Nanobody design against Paracoccus liaowanqingii acyl-CoA thioesterase

Target sequence: MVISPIPTFRYPISISSEEIDAMGHVNNAVYLHWVQEAVVNYWRRNSPAEAQSEFLWVALKHEITYRIPLFFGDDVEALVTATGARGSRATFMTEFKRGSQLAADVRSVWGCVDAVTRRPRRISDDIAASFFE

Starting nanobody, numbered sequentially along the chain: QVQLVESGGGLVQAGGSLRLSCAASGRTFSTYDMAWFRQAPGKEREFVAAVYRGGNTDYADSVKGRFTISRDNAKNTVFLQMNSLKPEDTAVYYCAAIPRDVGGTRASDAAYWGQGTQVTVSS

The two are predicted to dock like this:
């Protein structure tokens, strides 16, 4: 199924001083934490309440490109776009921006699993619609 | 073009309960996540609770287990049930509408605000 253009979900990032490494900028590993926060928040805001108790999402792959460093006090937003869903998997692009500057971009694959059995679950049409409208 | 009107505030003794209501005019519930914020004298406005368009909820740590947010989409109304009230809960409580494409629950993320309702908890 061809996926139509979809809205970008904006998630504000709060940079804490504990996230700053010895080089004086945000530790590269912290971006993965931010991806998880942004995508999980996207799910929570848009999914039916019942789905949150039935399904879990497991990150399967992140591909990160670091472009400019971020520092404590920077005003950063994550811009999340769901780019596809097939079977039990969904794909996302997350861009971290400081104003108009792209600081990093992340391509991610997430797997949908049953909250109880932890086995893969097909993403139903209703669940897909909550990301792709 | 969207109006939010809070009601249900008042004076209550510590340990008591209040139920706040927020009536929305327009299409707020089909387009927005709904939230309650509060502002004590001399402090910044702070997040209290949110109920999202799908029914999921989030709460500030300070109110978890004591407050319950809910929405009635048929009546375009949001409620905040406040139990086990403490003097620290004294504030003006504001209803807010947050656009669905905005993931934050900061005051700056809200597009529309009510005028507020005073809650005063006496010791």
């Amino acid at each position: 199924m061809v996926i139509s253009p979809i809205p970008t979900f904006r998630y504000p990032i709060s940079i804490s001083s504990e996230e700053i490494d010895a080089m004086g900028h945000v530790n590269n590993a912290v971006y993965l934490h931010w991806v998880q926060e942004a995508v999980v928040n996207y799910w929570r805001r848009n999914s039916p309440a019942e789905a949150q108790s039935e399904f879990l999402w497991v990150a399967l792959k992140h591909e990160i490109t670091y472009r400019i460093p971020l520092f404590f006090g920077d005003d950063v937003e994550a811009l999340v776009t769901a780019t596809g869903a097939r079977g039990s998997r969904a794909t996302f692009m997350t861009e971290f921006k400081r104003g108009s500057q792209l600081a990093a971009d992340v391509r991610s694959v997430w797997g949908c699993v049953d909250a109880v059995t932890r086995r893969p679950r097909r993403i139903s049409d209703d669940i897909a619609a909550s990301f792709f409208e | 073009q969207v109006q939010l009107v809070e009601s249900g505030g008042g004076l209550v003794q510590a340990g008591g309960s209040l139920r706040l209501s927020c009536a929305a005019s327009g299409r707020t519930f089909s387009t927005y996540d709904m939230a309650w914020f509060r502002q004590a004298p001399g402090k910044e406005r702070e997040f209290v609770a949110a109920v999202y368009r799908g029914g999921n909820t989030d709460y500030a740590d300070s109110v978890k287990g004591r407050f319950t947010i809910s929405r009635d989409n048929a009546k375009n109304t949001v409620f905040l049930q406040m139990n086990s009230l403490k003097p620290e809960d004294t504030a003006v409580y504001y209803c807010a509408a947050i656009p669905r494409d905005v993931g934050g629950t900061r005051a700056s993320d809200a597009a529309y605000w009510g005028q507020g309702t005073q809650v005063t908890v006496s010791s």

All structures here are computed, as is every verdict on whether a mutation helps, harms or leaves binding unchanged; nothing is measured.

1. V102E+G104T ranks lower than the parent sequence, the best design so far. In the parent's CDR3, the Val102 backbone hydrogen-bonds to target Arg45, while Gly104 grazes target Arg10, Pro12 and Arg45. The candidate has no reliable docked model. Threonine may crowd a spot suited to glycine, but the two mutations are not separated.

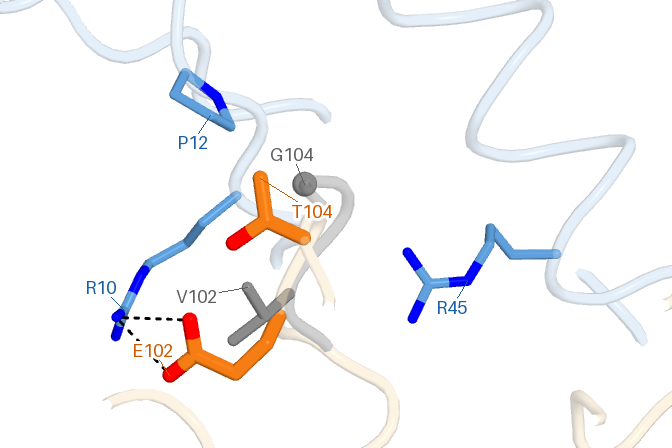
V102E+G104T near target Arg10, Pro12 and Arg45, with old side chains in gray, new ones in orange and target residues in blue. Here and below, any dashes link polar atoms that lie close in one sampled model; the description keeps to bonds found in a majority of the models.

2. P99D ranks far lower. Pro99 in CDR3 has no consistent contact with the target, and the candidate cannot be placed with confidence, so contacts do not explain the drop. Losing proline's rigidity or adding charge may unsettle this particular version of the loop.

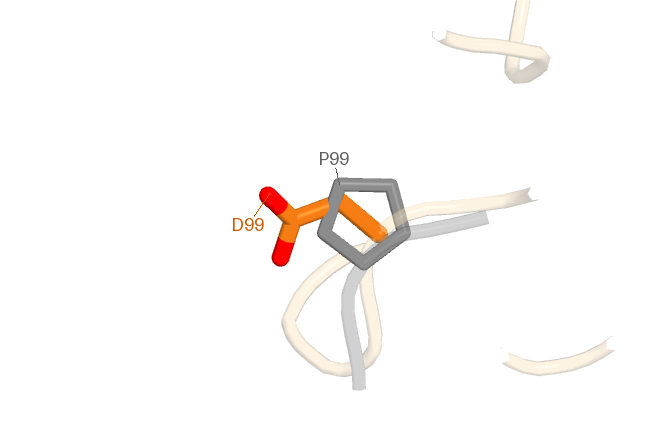
P99D, with no target residue close enough to be drawn.

3. D33S+V102E ranks higher and becomes the parent sequence. In CDR1, Asp33 lies against target Arg45 and forms a salt bridge with it, whereas Ser33 only brushes it. Glu102 keeps the backbone hydrogen bond to Arg45 and adds a salt bridge to target Arg10, although it sits near the like-charged target Glu77. The new bridge is a plausible source of the gain, but neither mutation is tested alone. Glu102's acceptance here casts suspicion on G104T in candidate 1.

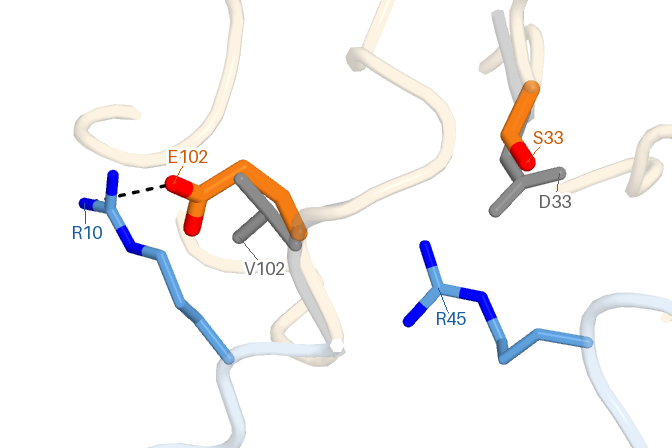
D33S+V102E with target Arg10 and Arg45.

4. With E102T+G104R, the candidate ranks far lower and has no dependable position on the target. Threonine cannot reproduce Glu102's salt bridge to target Arg10, and Arg104 puts a long, positive side chain where glycine skims target Arg10 and Arg45. Either mutation could be responsible.

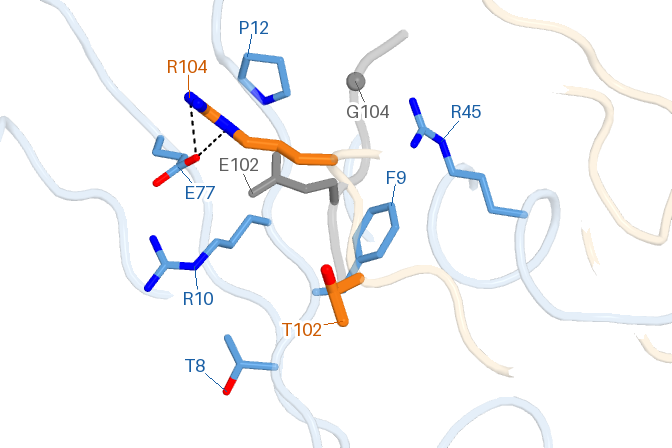
E102T+G104R with target residues including Arg10, Arg45 and Glu77.

5. G104F+R106Y also ranks far lower. In the parent, both CDR3 residues touch target Pro12 only lightly. Aromatic rings can stack on proline, but no trustworthy complex emerges to show this happening. The loop may lack room for the added bulk.

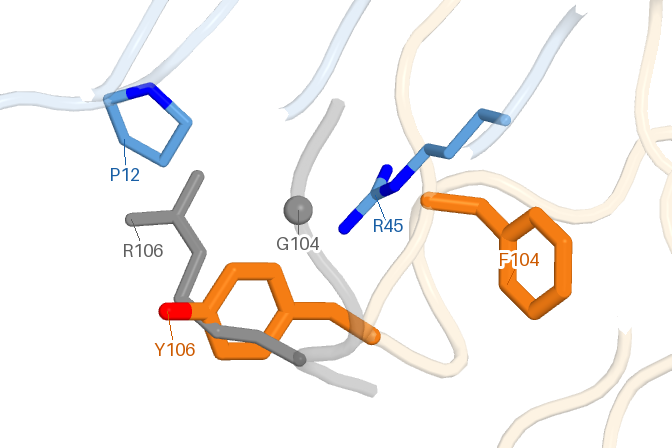
G104F+R106Y beside target Pro12 and Arg45.

6. I98V+G104S falls far below the parent. CDR3 position 98 makes no lasting target contact as either isoleucine or valine, while Ser104 rests against target Pro12, which glycine only grazes. These contacts do not account for the loss. The loop may need glycine's backbone freedom, or Ile98 may support it from within.

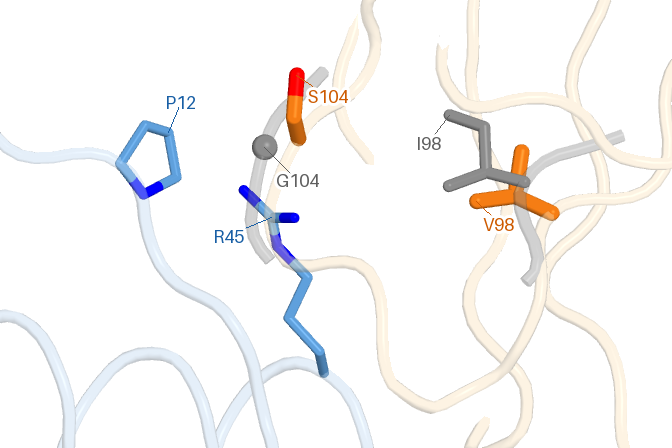
I98V+G104S with target Pro12 and Arg45.

7. P99D+D101N ranks higher and is carried forward. Asp99, like the proline, has no regular target contact. Asn101 retains Asp101's main-chain hydrogen bond with Arg10 in a target strand and now also lies against target Thr8. The backbone of binder Arg100 gains a hydrogen bond to target Asn46. P99D alone ranks far lower in candidate 2, so its effect appears to depend on context. Removing the charge at 101 may offset the one added at 99, though the parent has also acquired D33S+V102E since then.

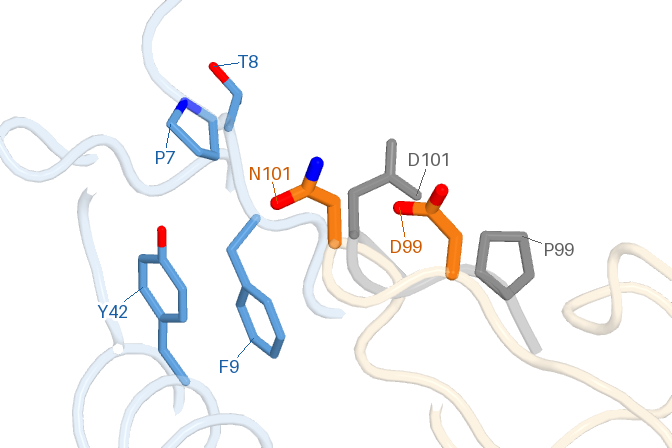
P99D+D101N with target Pro7, Thr8, Phe9 and Tyr42.

8. D58T on its own ranks far lower. Asp58 in CDR2 forms a salt bridge with Arg44 on a target helix, which neutral threonine cannot do. The candidate's placement becomes uncertain, suggesting that this charge pair is an important anchor.

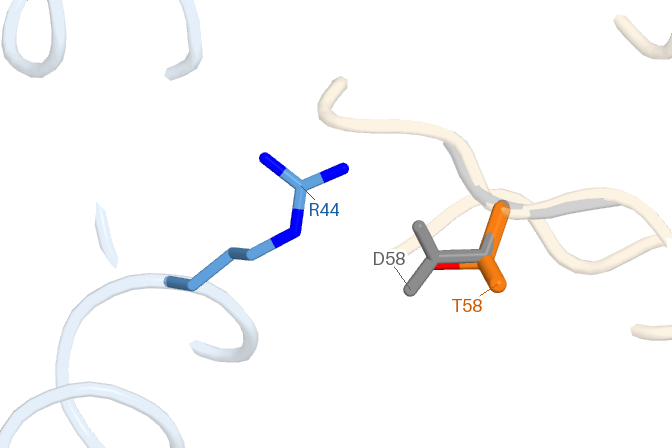
D58T near target Arg44, with the variant laid onto the earlier design's pose.

9. The G103W+G104W candidate ranks far lower, with no credible binding mode. In the parent, the Gly103 backbone hydrogen-bonds to the main chain of target Arg10, and both glycines now hydrogen-bond to target Arg45. Adjacent tryptophans are probably too large for a stretch of CDR3 that runs so close to the target.

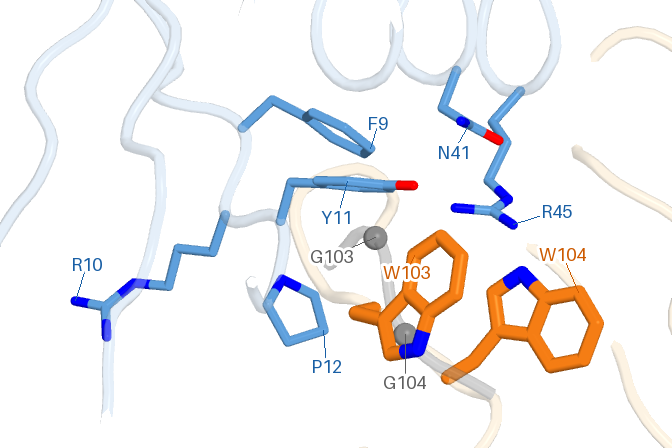
G103W+G104W among target residues including Arg10, Pro12 and Arg45.

10. R53L+G54L is not the pairing here; the mutations are R53L in CDR2 and G104L in CDR3, and R53L+G104L ranks far lower. Arg53 lies along target Asn46 and hydrogen-bonds to it, which a leucine side chain cannot do. Leu104 adds bulk where the glycine backbone bonds to target Arg45. The complex is too uncertain to show which matters more.

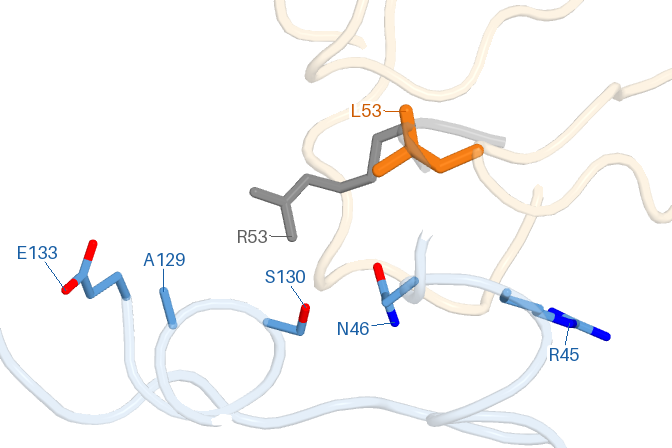
R53L with target residues including Arg45, Asn46 and Glu133.

11. Y52K+N101Q ranks far lower and yields no convincing complex. The ring of CDR2 Tyr52 rests on target Arg45, so lysine would trade that surface for a repelling charge. Gln101 keeps asparagine's amide but is longer, which may disturb the fit against target Thr8 and the main-chain bond to target Arg10.

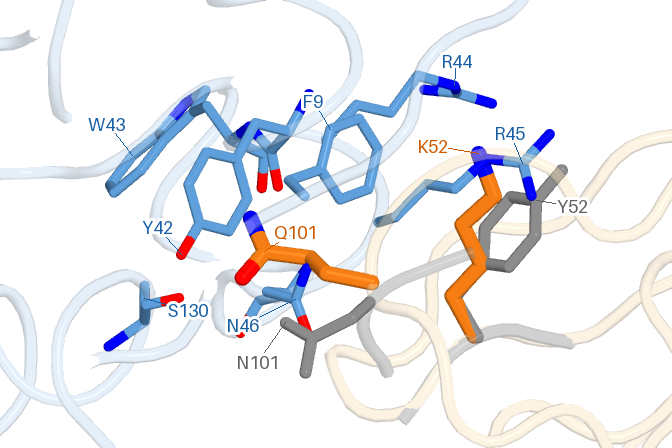
Y52K+N101Q near target Tyr42, Arg44, Arg45 and Asn46, with the variant laid onto the earlier design's pose.

12. Y52E leaves the candidate ranked far lower. Glu52 still lies against target Arg45 and forms salt bridges with it and target Arg44, but the surrounding contacts shift. Binder Gly54 loses its main-chain bond to target Ala49. Binder Asn56 exchanges its bond to the Arg44 backbone for one to target Gln52. Binder Arg53 switches from the side chain of target Asn46 to its backbone, and binder Arg100 gains a bond to Asn46. With either charge at 52 faring poorly, the tyrosine ring probably helps seat CDR2 in a way that salt bridges do not replace.

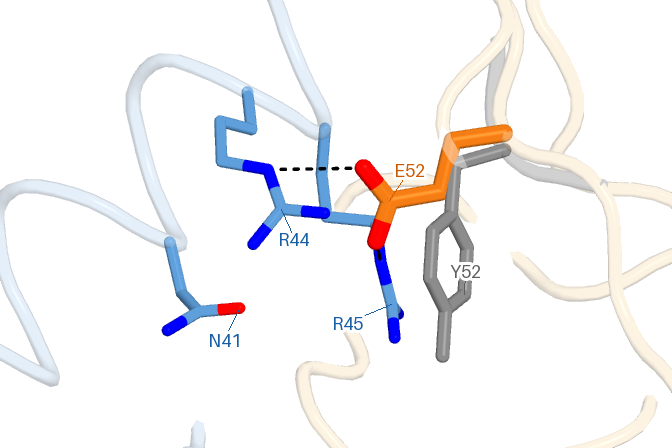
Y52E with target Asn41, Arg44 and Arg45, with the old binder laid onto the new pose.

13. R100Q ranks lower. Arg100 in CDR3 lies against target Pro7 and Asn46 and hydrogen-bonds to the backbones of target Ser130 and Glu133. Gln100 keeps the Glu133 bond and its own backbone bond to Asn46, but loses the packing and the Ser130 bond. Binder Gly104 also lets go of target Arg45. Arginine's length and multiple hydrogen-bond donors seem better suited to this site.

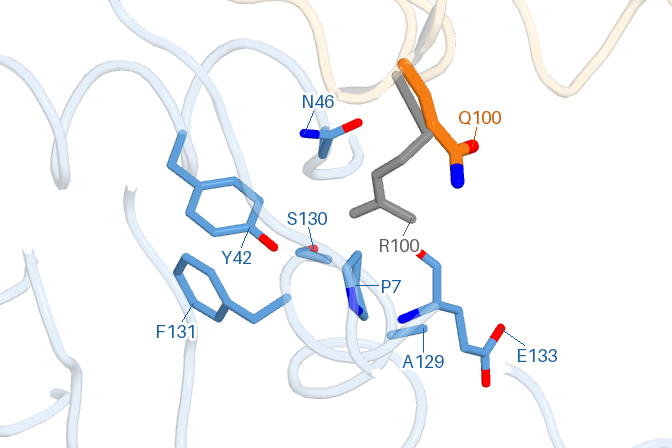
R100Q with target residues including Pro7, Asn46, Ser130 and Glu133.

14. For G54L+G103P, the rank is far lower and the docking unresolved. Both glycines make main-chain hydrogen bonds, Gly54 in CDR2 with target Ala49 and Gly103 with target Arg10. Leucine may crowd the CDR2 turn, while proline restricts the backbone and has no amide hydrogen to donate.

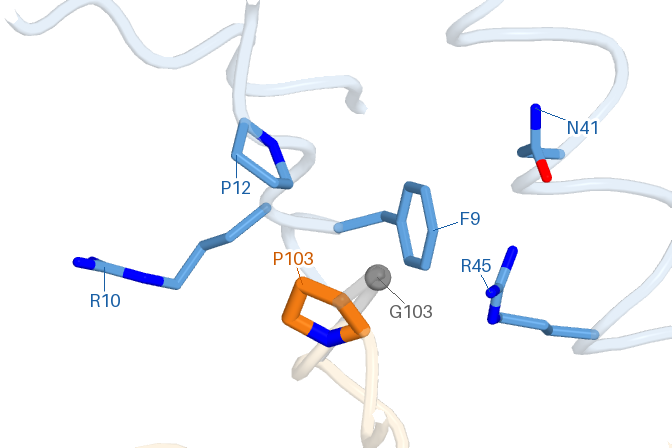
G103P with target residues including Arg10, Pro12 and Arg45.

15. R100L+T105Y ranks far lower. Leu100 makes only glancing contact with target Phe9 and Asn46, losing arginine's hydrogen bonds. Tyr105 lies against target Arg45 and hydrogen-bonds to it, where threonine hardly reaches. However, binder Gly54 and Gly104 lose their backbone bonds to target Ala49 and Arg45, respectively. The result fits a need for arginine at 100, though Tyr105 may share the blame.

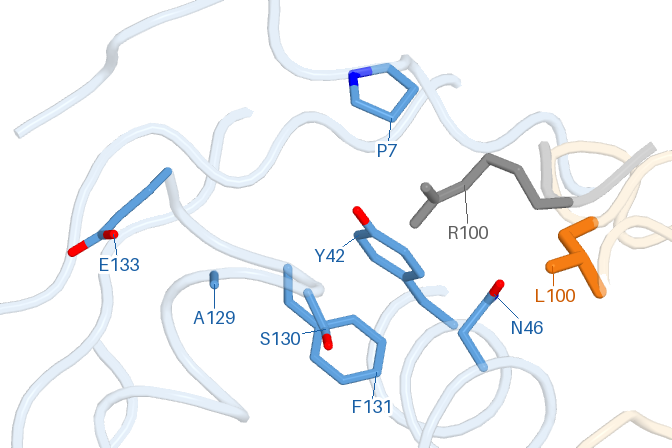
R100L with target residues including Pro7, Asn46, Ser130 and Glu133.

16. G103D ranks higher and becomes the parent sequence. Asp103 preserves glycine's backbone bonds to target Arg10 and Arg45, adds a salt bridge to Arg45, and nestles against target Tyr11 and Pro12. Binder Asp58 gains a salt bridge to Arg45, and binder Arg100 a hydrogen bond to target Tyr42. These gains apparently outweigh the loss of the Glu102 and Gly104 backbone bonds to Arg45 and the approach of binder Arg106 to the like-charged Arg10. Unlike tryptophan or proline, aspartate combines modest size, an available backbone amide and a complementary charge.

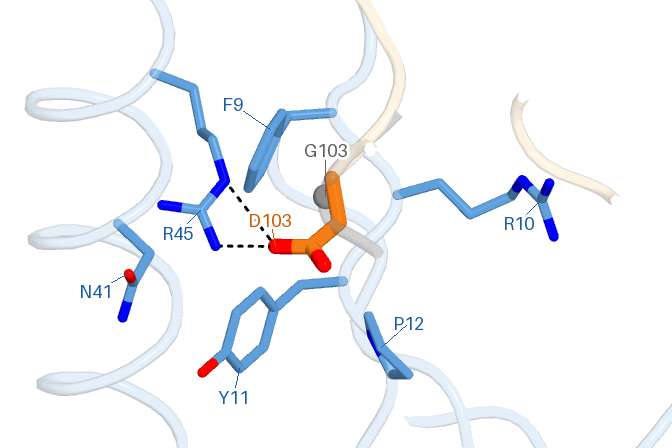
G103D with target residues including Arg10, Tyr11, Pro12 and Arg45.

17. R53H+G54V ranks far lower, without a well-defined complex. Binder Arg53 lies against target Asn46 and hydrogen-bonds to both it and the target Glu133 backbone, a span histidine is probably too short to cover. Branched valine may distort the turn where binder Gly54 bonds to target Ala49. Their separate effects are unknown.

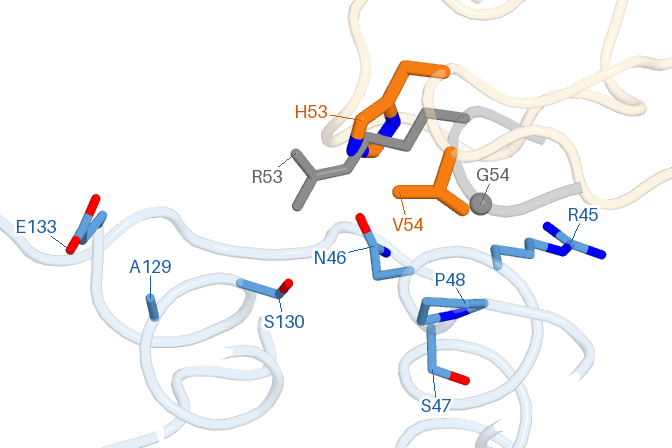
R53H+G54V with target residues including Asn46, Pro48 and Glu133.

The best design overall is candidate 16, carrying D33S+P99D+D101N+V102E+G103D. It ranks far higher than the starting nanobody, and its interface is predicted with confidence.

Final sequence: QVQLVESGGGLVQAGGSLRLSCAASGRTFSTYSMAWFRQAPGKEREFVAAVYRGGNTDYADSVKGRFTISRDNAKNTVFLQMNSLKPEDTAVYYCAAIDRNEDGTRASDAAYWGQGTQVTVSS

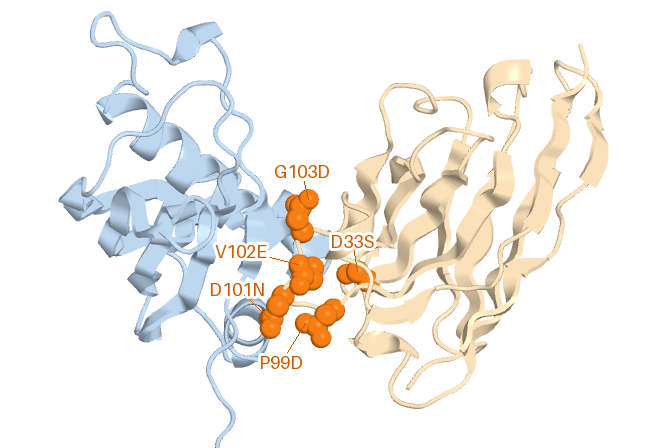
The final complex, with the target in pale blue, the binder in pale orange and side chains that differ from the start as orange spheres.

Against this target, the predictions favor well-placed acidic side chains facing Arg10, Arg44 and Arg45. Binder Asp58 bridges to Arg44 and Arg45, Asp103 to Arg45, and Glu102 and Asp109 to Arg10. Charge alone is not enough: position 52 does best with tyrosine against Arg45, and the Asp33 salt bridge appears dispensable.

The models also favor long hydrogen-bond donors at binder positions 53 and 100, where arginines reach target Asn46 and the backbone at the end of the target sequence. Main-chain bonds hold both loops, with binder Asn101 and Asp103 meeting target Arg10, and binder Gly54 meeting target Ala49. Binder Asn56 and Thr57 add hydrogen bonds around target Arg44.

The predictions argue against a charge at binder position 52, shorter side chains at 53 or 100, loss of the acid at 58, and tryptophan or proline at 103. Glycine is the safest choice at 54 and 104, since every candidate replacing either ranks lower, although always alongside another mutation.